The target is an Imm61 family immunity protein from Mycobacteriaceae, possibly a single domain of it: MRPDIGLTAEFECWAHEAGYEITESSSTDARAVVWNSGGEIRYFFDHHADGSVVVTSSERMGEEQFELASVVPGLVERRFIVRFSRLVRARRGLPRLSFRHSAEDIAAGYILGRQKFWGEERFTLIDPHGRTLAVVSGGQLIGTMNVVNLSIFASTNMDLIVQSLSDPEGKPLFSVRPNEEDHG

The starting design is a 72-residue helical minibinder: DVIGELYEIAEFGRDTPDEEKEEEQIKEALSKLSKKTLKKYYKTLKKNKKEFSKYGRAGKMLLKILKELIKE

Here is the predicted structure of the unmutated complex.
């Protein structure tokens, strides 16, 4: 087995098809780097000893910005596989998908929370047991949408997510993006 | 809805490797929309400008393109 980089084969497949490369972490650097070969964005995956993952990003070699933190590494991977899927679907000639965005769409039993994290008030996903499962980037608007999406990924298994992202119509979890606003 | 559509366009644009290609993809995504819908998108984006600016280039590009398409 190759050294453990903290990323699954499923993640790597989606990343590579989306045009990303992965620079593996070493014994002296705990961060894996997932980067677009055009050099426009780099994602740094910091796998902590307690099992949590913190992701930051750098655009055009700029300052790192907080993206996502979770005590569940698989949830981080699901979020990024969905991110990669936009490029993958475009390359396959598949329609763009529509995802749930409203606070009302949060998965049953999950709660939108708030927490100061890395110097800012950030939105959080709280699971049905009251545990803070993830901290997201974004304010009231973007942060809410990120939490809602994560709740769906957390409440579903990876196979169903991958099946839906691969399906031309996004079934069963998602749907094709409508051409006009009236469909929403 | 409108906010969800803006989010998806910005997420897609953020991963595009160069500025010209990013602009082209955002324009393609928005070109199907009526001027009425584009104005709704623009108003929503302006109201939330600070938050969308965290998408860096993609967020700024989205605002620019909406303004251009509305004026055409």
């Amino acid at each position: 087995m190759r050294p453990d980089i903290g990323l699954t084969a499923e993640f790597e497949c989606w990343a590579h098809e989306a045009g990303y490369e992965i620079t593996e972490s070493s014994s002296t650097d705990a961060r894996a780097v997932v980067w677009n070969s055009g050099g426009e964005i780099r994602y740094f995956f910091d796998h902590h000893a307690d099992g949590s993952v913190v992701v930051t990003s750098s655009e055009r070699m700029g300052e790192e910005q907080f993206e996502l933190a979770s005590v569940v590494p698989g949830l981080v991977e699901r979020r990024f596989i969905v991110r990669f899927s936009r490029l993958v679907r475009a390359r396959r000639g598949l329609p763009r998908l529509s995802f749930r965005h409203s606070a009302e769409d949060i998965a049953a039993g999950y709660i939108l929370g708030r927490q100061k994290f890395w110097g800012e008030e950030r939105f959080t996903l709280i699971d049905p047991h009251g545990r803070t499962l993830a901290v997201v980037s974004g304010g009231q608007l973007i942060g809410t949408m990120n939490v809602v999406n994560l709740s769906i990924f957390a409440s579903t298994n990876m196979d169903l997510i991958v099946q839906s992202l691969s399906d031309p119509e996004g079934k069963p979890l998602f749907s094709v993006r409508p051409n006009e606003e009236d469909h929403g | 809805d409108v906010i969800g559509e803006l989010y998806e366009i910005a997420e897609f644009g953020r991963d595009t490797p160069d500025e010209e290609k990013e602009e082209e993809q955002i324009k393609e995504a928005l070109s199907k929309l009526s001027k009425k819908t584009l104005k709704k998108y623009y108003k929503t984006l302006k109201k939330n400008k600070k938050e969308f600016s965290k998408y860096g280039r993609a967020g700024k590009m989205l605002l620019k393109i909406l303004k251009e398409l509305i004026k055409e």

The site has a positively charged patch, formed by target R79, R83 and R86, with L87 alongside. It also includes acidic E40, E59 and E67 and nonpolar L141, I142 and M145. The binder's first helix reaches across these regions, while its third meets target L141 and I142. All structures and outcomes here come from computing and comparing models, not from measurement.

## Candidate 1: E8L+D15A+T37P+K54R

In binder helix 1, E8 forms a salt bridge with target R86, while D15 pairs with target R83 and hydrogen-bonds to Y20 and Y43. Binder T37 and K54, in helix 3, only graze the target. Provided these replacements are present, the binder's hold is predicted to loosen.

L8 rests against target F99 and R177, and R54 pairs with target E67, but A15 makes little contact. Losing acids beside the target's arginines is a plausible cause, though proline may also disturb helix 3.

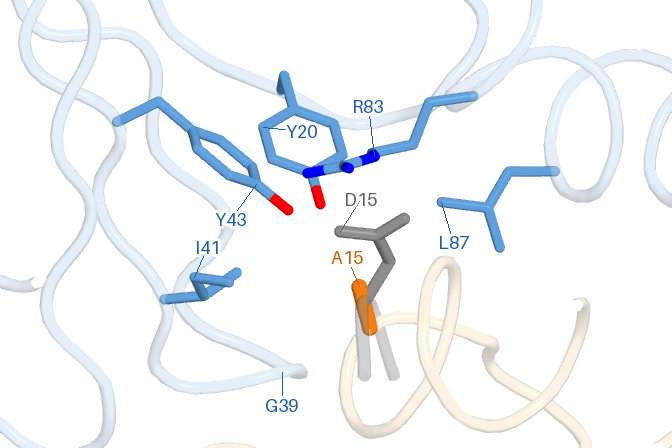
Binder D15A, with the old side chain gray, the new one orange, and target residues including Y20, Y43 and R83 blue. Dashes in these pictures mark polar contacts in a single prediction; the discussion ignores those that don't recur across predictions.

## Candidate 2: I9A

Binder I9, in helix 1, brushes target R177. Compared with the current lead, still the starting design, I9A produces equivalent predicted binding. A9 only skims target R96, suggesting that this position contributes little.

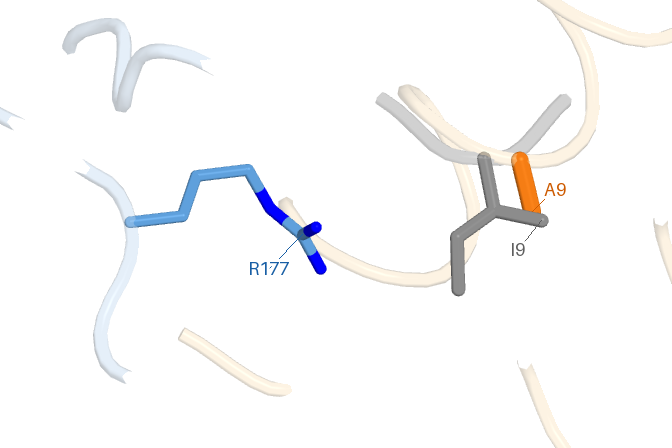
Binder I9A beside target R177.

## Candidate 3: D18K

Binder D18 sits in the loop after helix 1, just within reach of target E40. With D18K introduced, modelled affinity holds steady. K18 lies against E40, but the opposite charges form no salt bridge, which may be why nothing is gained overall.

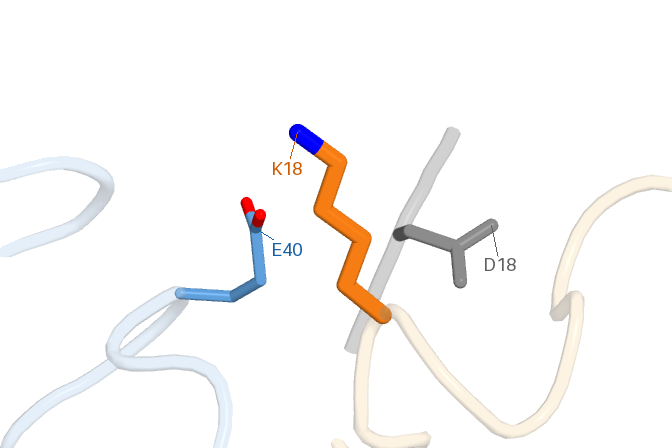
Binder D18K beside target E40.

## Candidate 4: A29E

Binder A29, in helix 2, lightly touches target R96. Carrying A29E, the binder is expected to bind about as before.

E29 forms salt bridges with target R96 and R177. Meanwhile, binder E11 loses its bridge to target R86, and binder Y7 and F12 also give up contacts, so gains and losses may cancel.

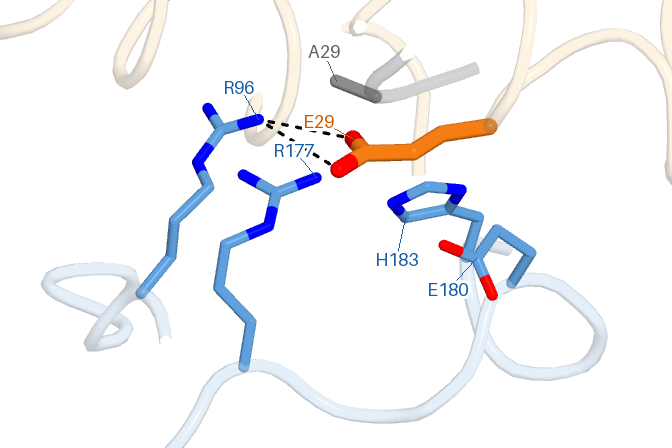
Binder A29E with target R96, R177, E180 and H183.

## Candidate 5: E11W

Binder E11, in helix 1, forms salt bridges with target R79, R83 and R86. Following E11W, the design is predicted to bind more weakly.

W11 leans on R79 and R83, but the bridges are gone. A large neutral ring apparently cannot substitute for a negative charge among these arginines.

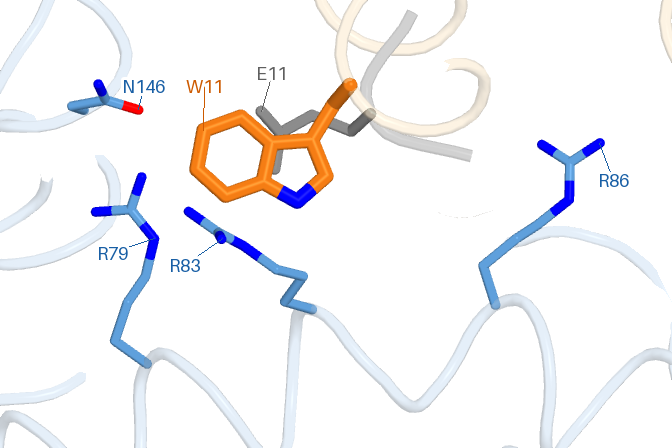
Binder E11W with target R79, R83 and R86.

## Candidate 6: Y7S+R14F+P17Y+K32Q

In helix 1, binder Y7 hydrogen-bonds to target R79 and N146 and nestles against I142 and M145. Binder R14 pairs with target E59 and E67. In the binder's loops, P17 grazes the target and K32 makes no lasting contact. What this set does, basically, is sharply reduce predicted binding.

The binder can no longer be placed reliably on the target. Removing Y7's ring and R14's charge could be responsible, but their effects cannot be separated from the rest.

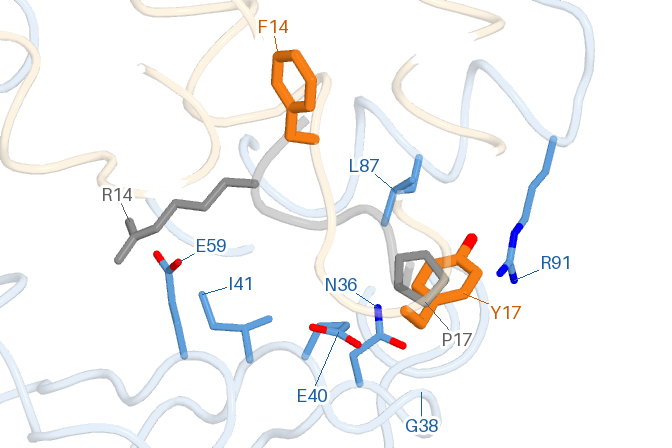
Binder P17Y+R14F laid onto the earlier pose, with target N36, E40, I41 and E59.

## Candidate 7: E5L+E8K+E11R+R57A

Binder E5, E8 and E11, along helix 1, all pair with target arginines, while binder R57 in helix 4 pairs with target E40. Provided these replacements are made, the binder's hold is expected to loosen greatly.

No dependable bound arrangement emerges. Repulsion is a likely contributor, since K8 and R11 would point positive charges at a positive patch.

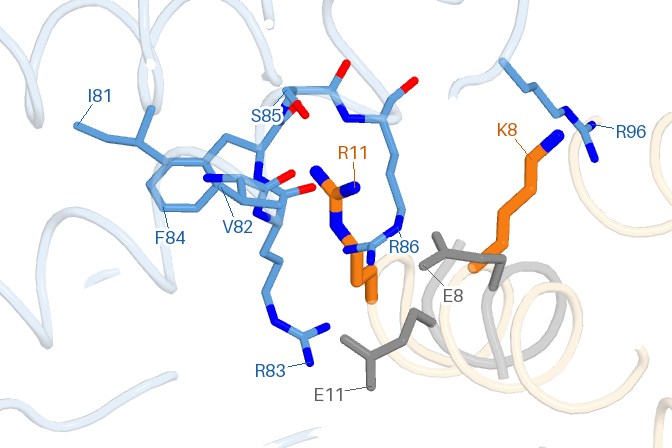
Binder E11R+E8K laid onto the earlier pose, with target R83, R86 and R96.

## Candidate 8: T16I

Binder T16, in the loop just past helix 1, makes glancing contact with target E40. Compared with the current lead, T16I produces much tighter predicted binding, and it is carried forward.

I16 settles against target L87. Binder P17 now rests on target E40, and binder E8 gains a hydrogen bond to target H101. Trading a hydroxyl for hydrocarbon suits a leucine neighbour and may help seat the whole loop.

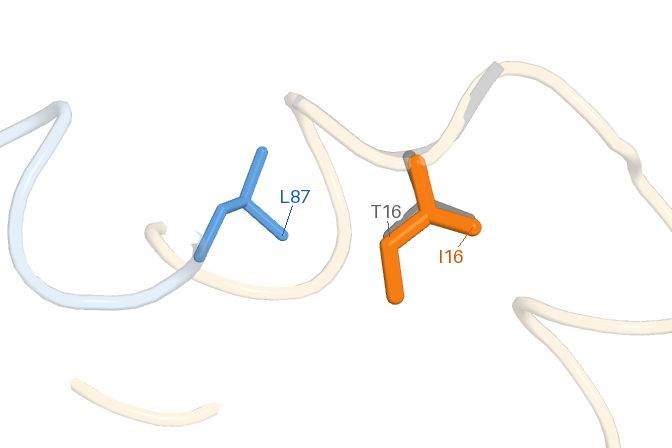
Binder T16I beside target L87.

## Candidate 9: L30F

Binder L30, in helix 2, has no persistent contact with the target. With L30F introduced, computed affinity falls. F30 makes none either, so the contacts offer no explanation; the larger ring might crowd the binder's own fold.

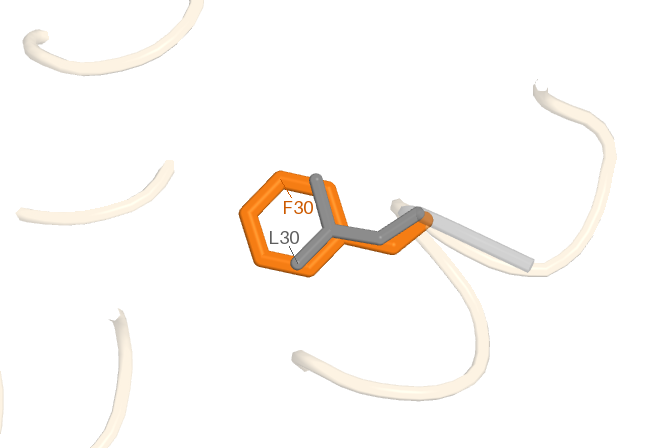
Binder L30F, with no target residue near enough to draw.

## Candidate 10: F52W

Binder F52, in helix 3, rests on target I142. Bearing F52W, the binder is predicted to bind far less readily.

W52 touches both L141 and I142 on the target, so the loss is not explained by missing contacts. Its bulk may shift how the helix sits.

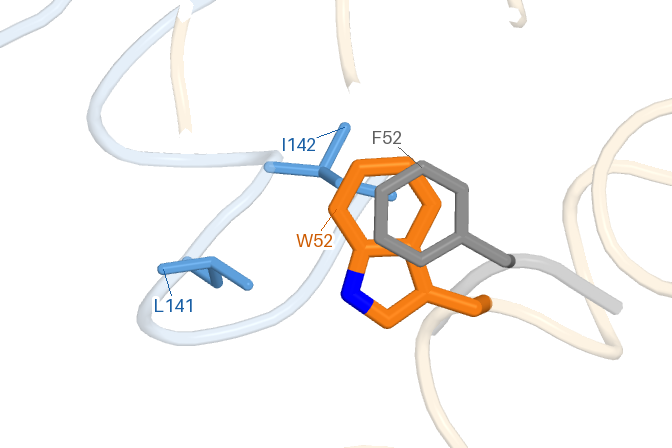
Binder F52W with target L141 and I142.

## Candidate 11: R14K

Binder R14 pairs with target E59 and E67, hydrogen-bonds to S57 and lies against I41, close to the target's positive R83. Following R14K, the design binds more strongly in the model and becomes the current lead.

K14 retains the bridge to target E67, and binder A29 gains a backbone hydrogen bond to target R177. The slimmer lysine may fit more easily while supplying the same charge, although its contacts alone do not explain the gain.

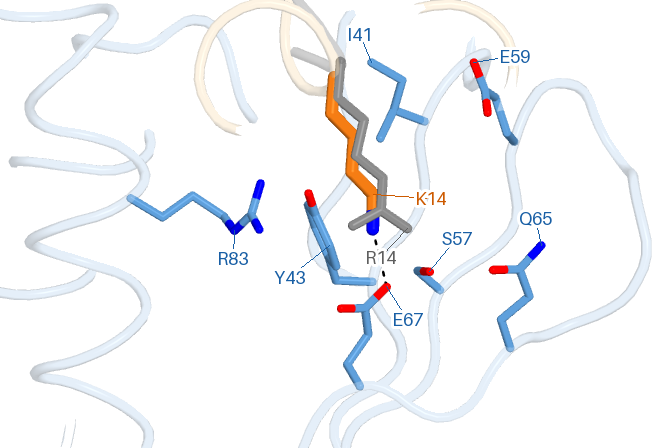
Binder R14K with target I41, S57, E59, E67 and R83.

## Candidate 12: L33K+N48A+E51H+R57M

In helix 3, binder N48 touches target L141, and binder E51 hydrogen-bonds to the backbone of target Q140, L141 and I142. Binder loop residue L33 skims target R177 and E180, while binder R57 now lies against target R60. What these replacements do is cut predicted binding severely.

The model finds no trustworthy placement. Glutamate is well suited to the exposed backbone NH groups at the start of a target helix, so losing E51 is a reasonable suspect, though it is not tested alone.

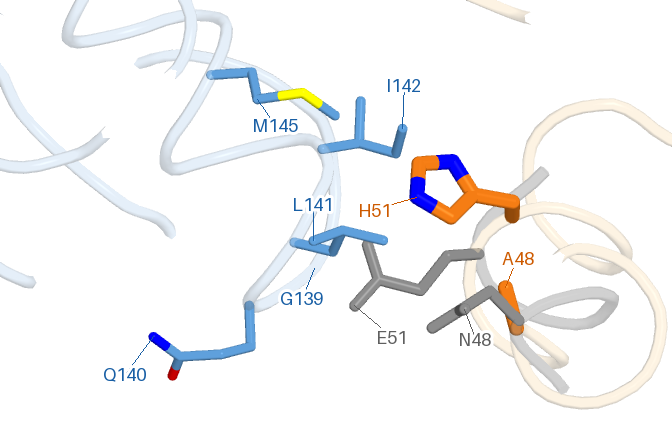
Binder E51H+N48A laid onto the earlier pose, with target G139, Q140, L141 and I142.

## Candidate 13: K49E

Binder K49, in helix 3, does not consistently touch the target. Provided K49E is present, the binder's predicted grip stays about the same, and the lead is unchanged. E49 also makes no lasting contact, which probably explains why reversing the charge is tolerated.

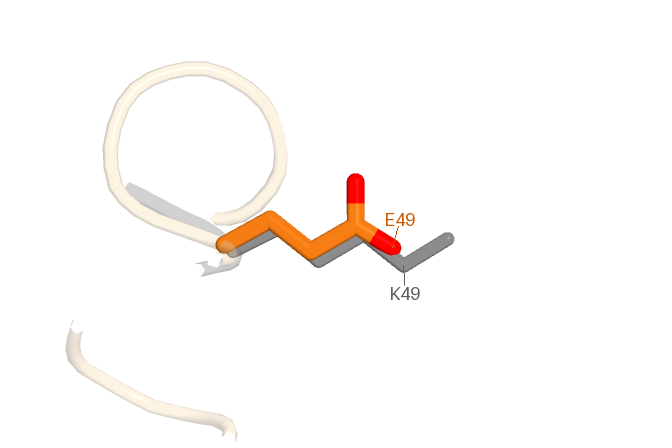
Binder K49E, with no target residue close enough to show.

## Candidate 14: E5D

Binder E5 lies along target R177 and forms a salt bridge with it. Compared with the current lead, E5D produces much looser modelled binding.

D5 keeps the bridge but loses the close packing, and binder Y7 and E8 lose contacts with target H101. In this sequence, the shorter acid may tug helix 1 out of position to reach its partner.

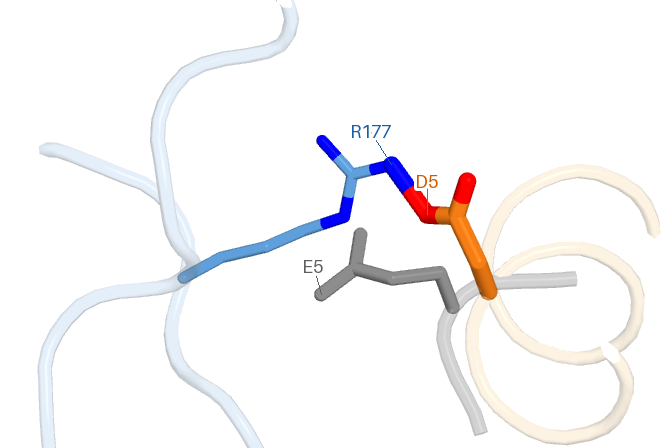
Binder E5D beside target R177.

## Candidate 15: I3E+E5D+E28Q+I65V

In helix 1, binder I3 rests on target L141 and M145, and E5 pairs with target R177. Binder E28 in helix 2 brushes target R96, while I65 in helix 4 has no regular target partner. With these replacements introduced, predicted affinity rises, and all are carried forward.

E3 keeps contact with target L141, Q28 and V65 remain peripheral, and binder I16 no longer presses on target L87. D5 now both pairs with and lies against target R177. The accompanying replacements may let the shorter acid fit, but none can be credited individually.

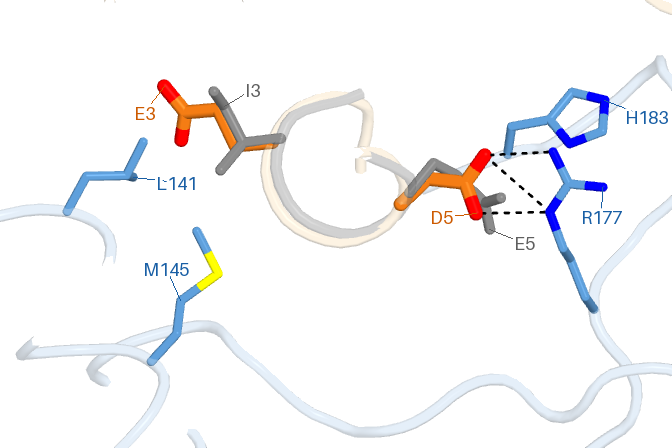
Binder E5D+I3E with target L141, M145, R177 and H183.

## Candidate 16: F12N

Binder F12, in helix 1, lies against target R86, L87 and R96. Following F12N, the binder is expected to bind more weakly, so the lead stands.

Of those partners, N12 keeps only R86. A small polar amide probably cannot cover leucine and the arginines' hydrocarbon stems as a phenyl ring does.

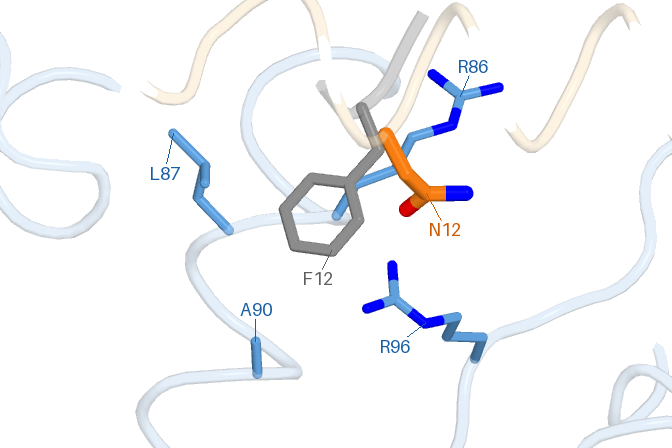
Binder F12N with target R86, L87, A90 and R96.

## The resulting design

The best design is candidate 15, which carries I3E+E5D+R14K+T16I+E28Q+I65V and is predicted to bind far better than the start.

Its sequence is: DVEGDLYEIAEFGKDIPDEEKEEEQIKQALSKLSKKTLKKYYKTLKKNKKEFSKYGRAGKMLLKVLKELIKE

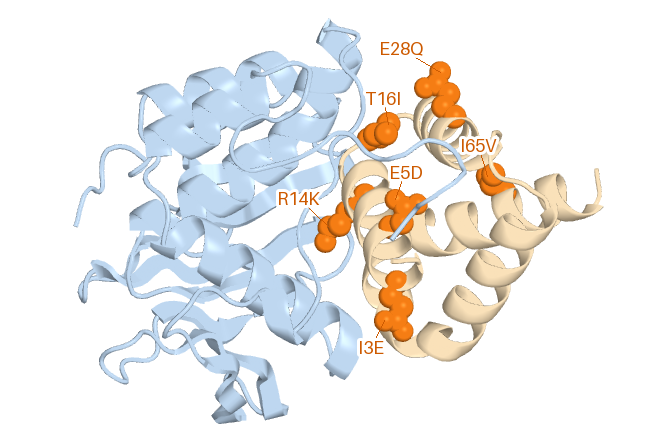
The final complex, with the target pale blue, the binder pale orange, and side chains that differ from the start as orange spheres.

The predictions favor an acidic face on binder helix 1, with E8, E11 and D15 meeting the target's R79, R83 and R86 patch; the evidence is most direct for E11. Around these acids, they favor aromatic F12, lysine at 14 facing target E67, and isoleucine at 16, whose benefit may extend beyond its contact with target L87. Binder position 5 does best with an acid that also packs against target R177, which aspartate achieves only alongside other replacements.

Around target L141 and I142, the favored designs retain binder Y7 and F52 for packing and E51 for backbone hydrogen bonds, although Y7 and E51 are changed only in groups. The models argue against removing or reversing the acids facing the arginine patch, putting a small polar residue at 12, or enlarging L30 to phenylalanine or F52 to tryptophan. Changes of charge at binder positions 18, 29 and 49 bring no predicted advantage.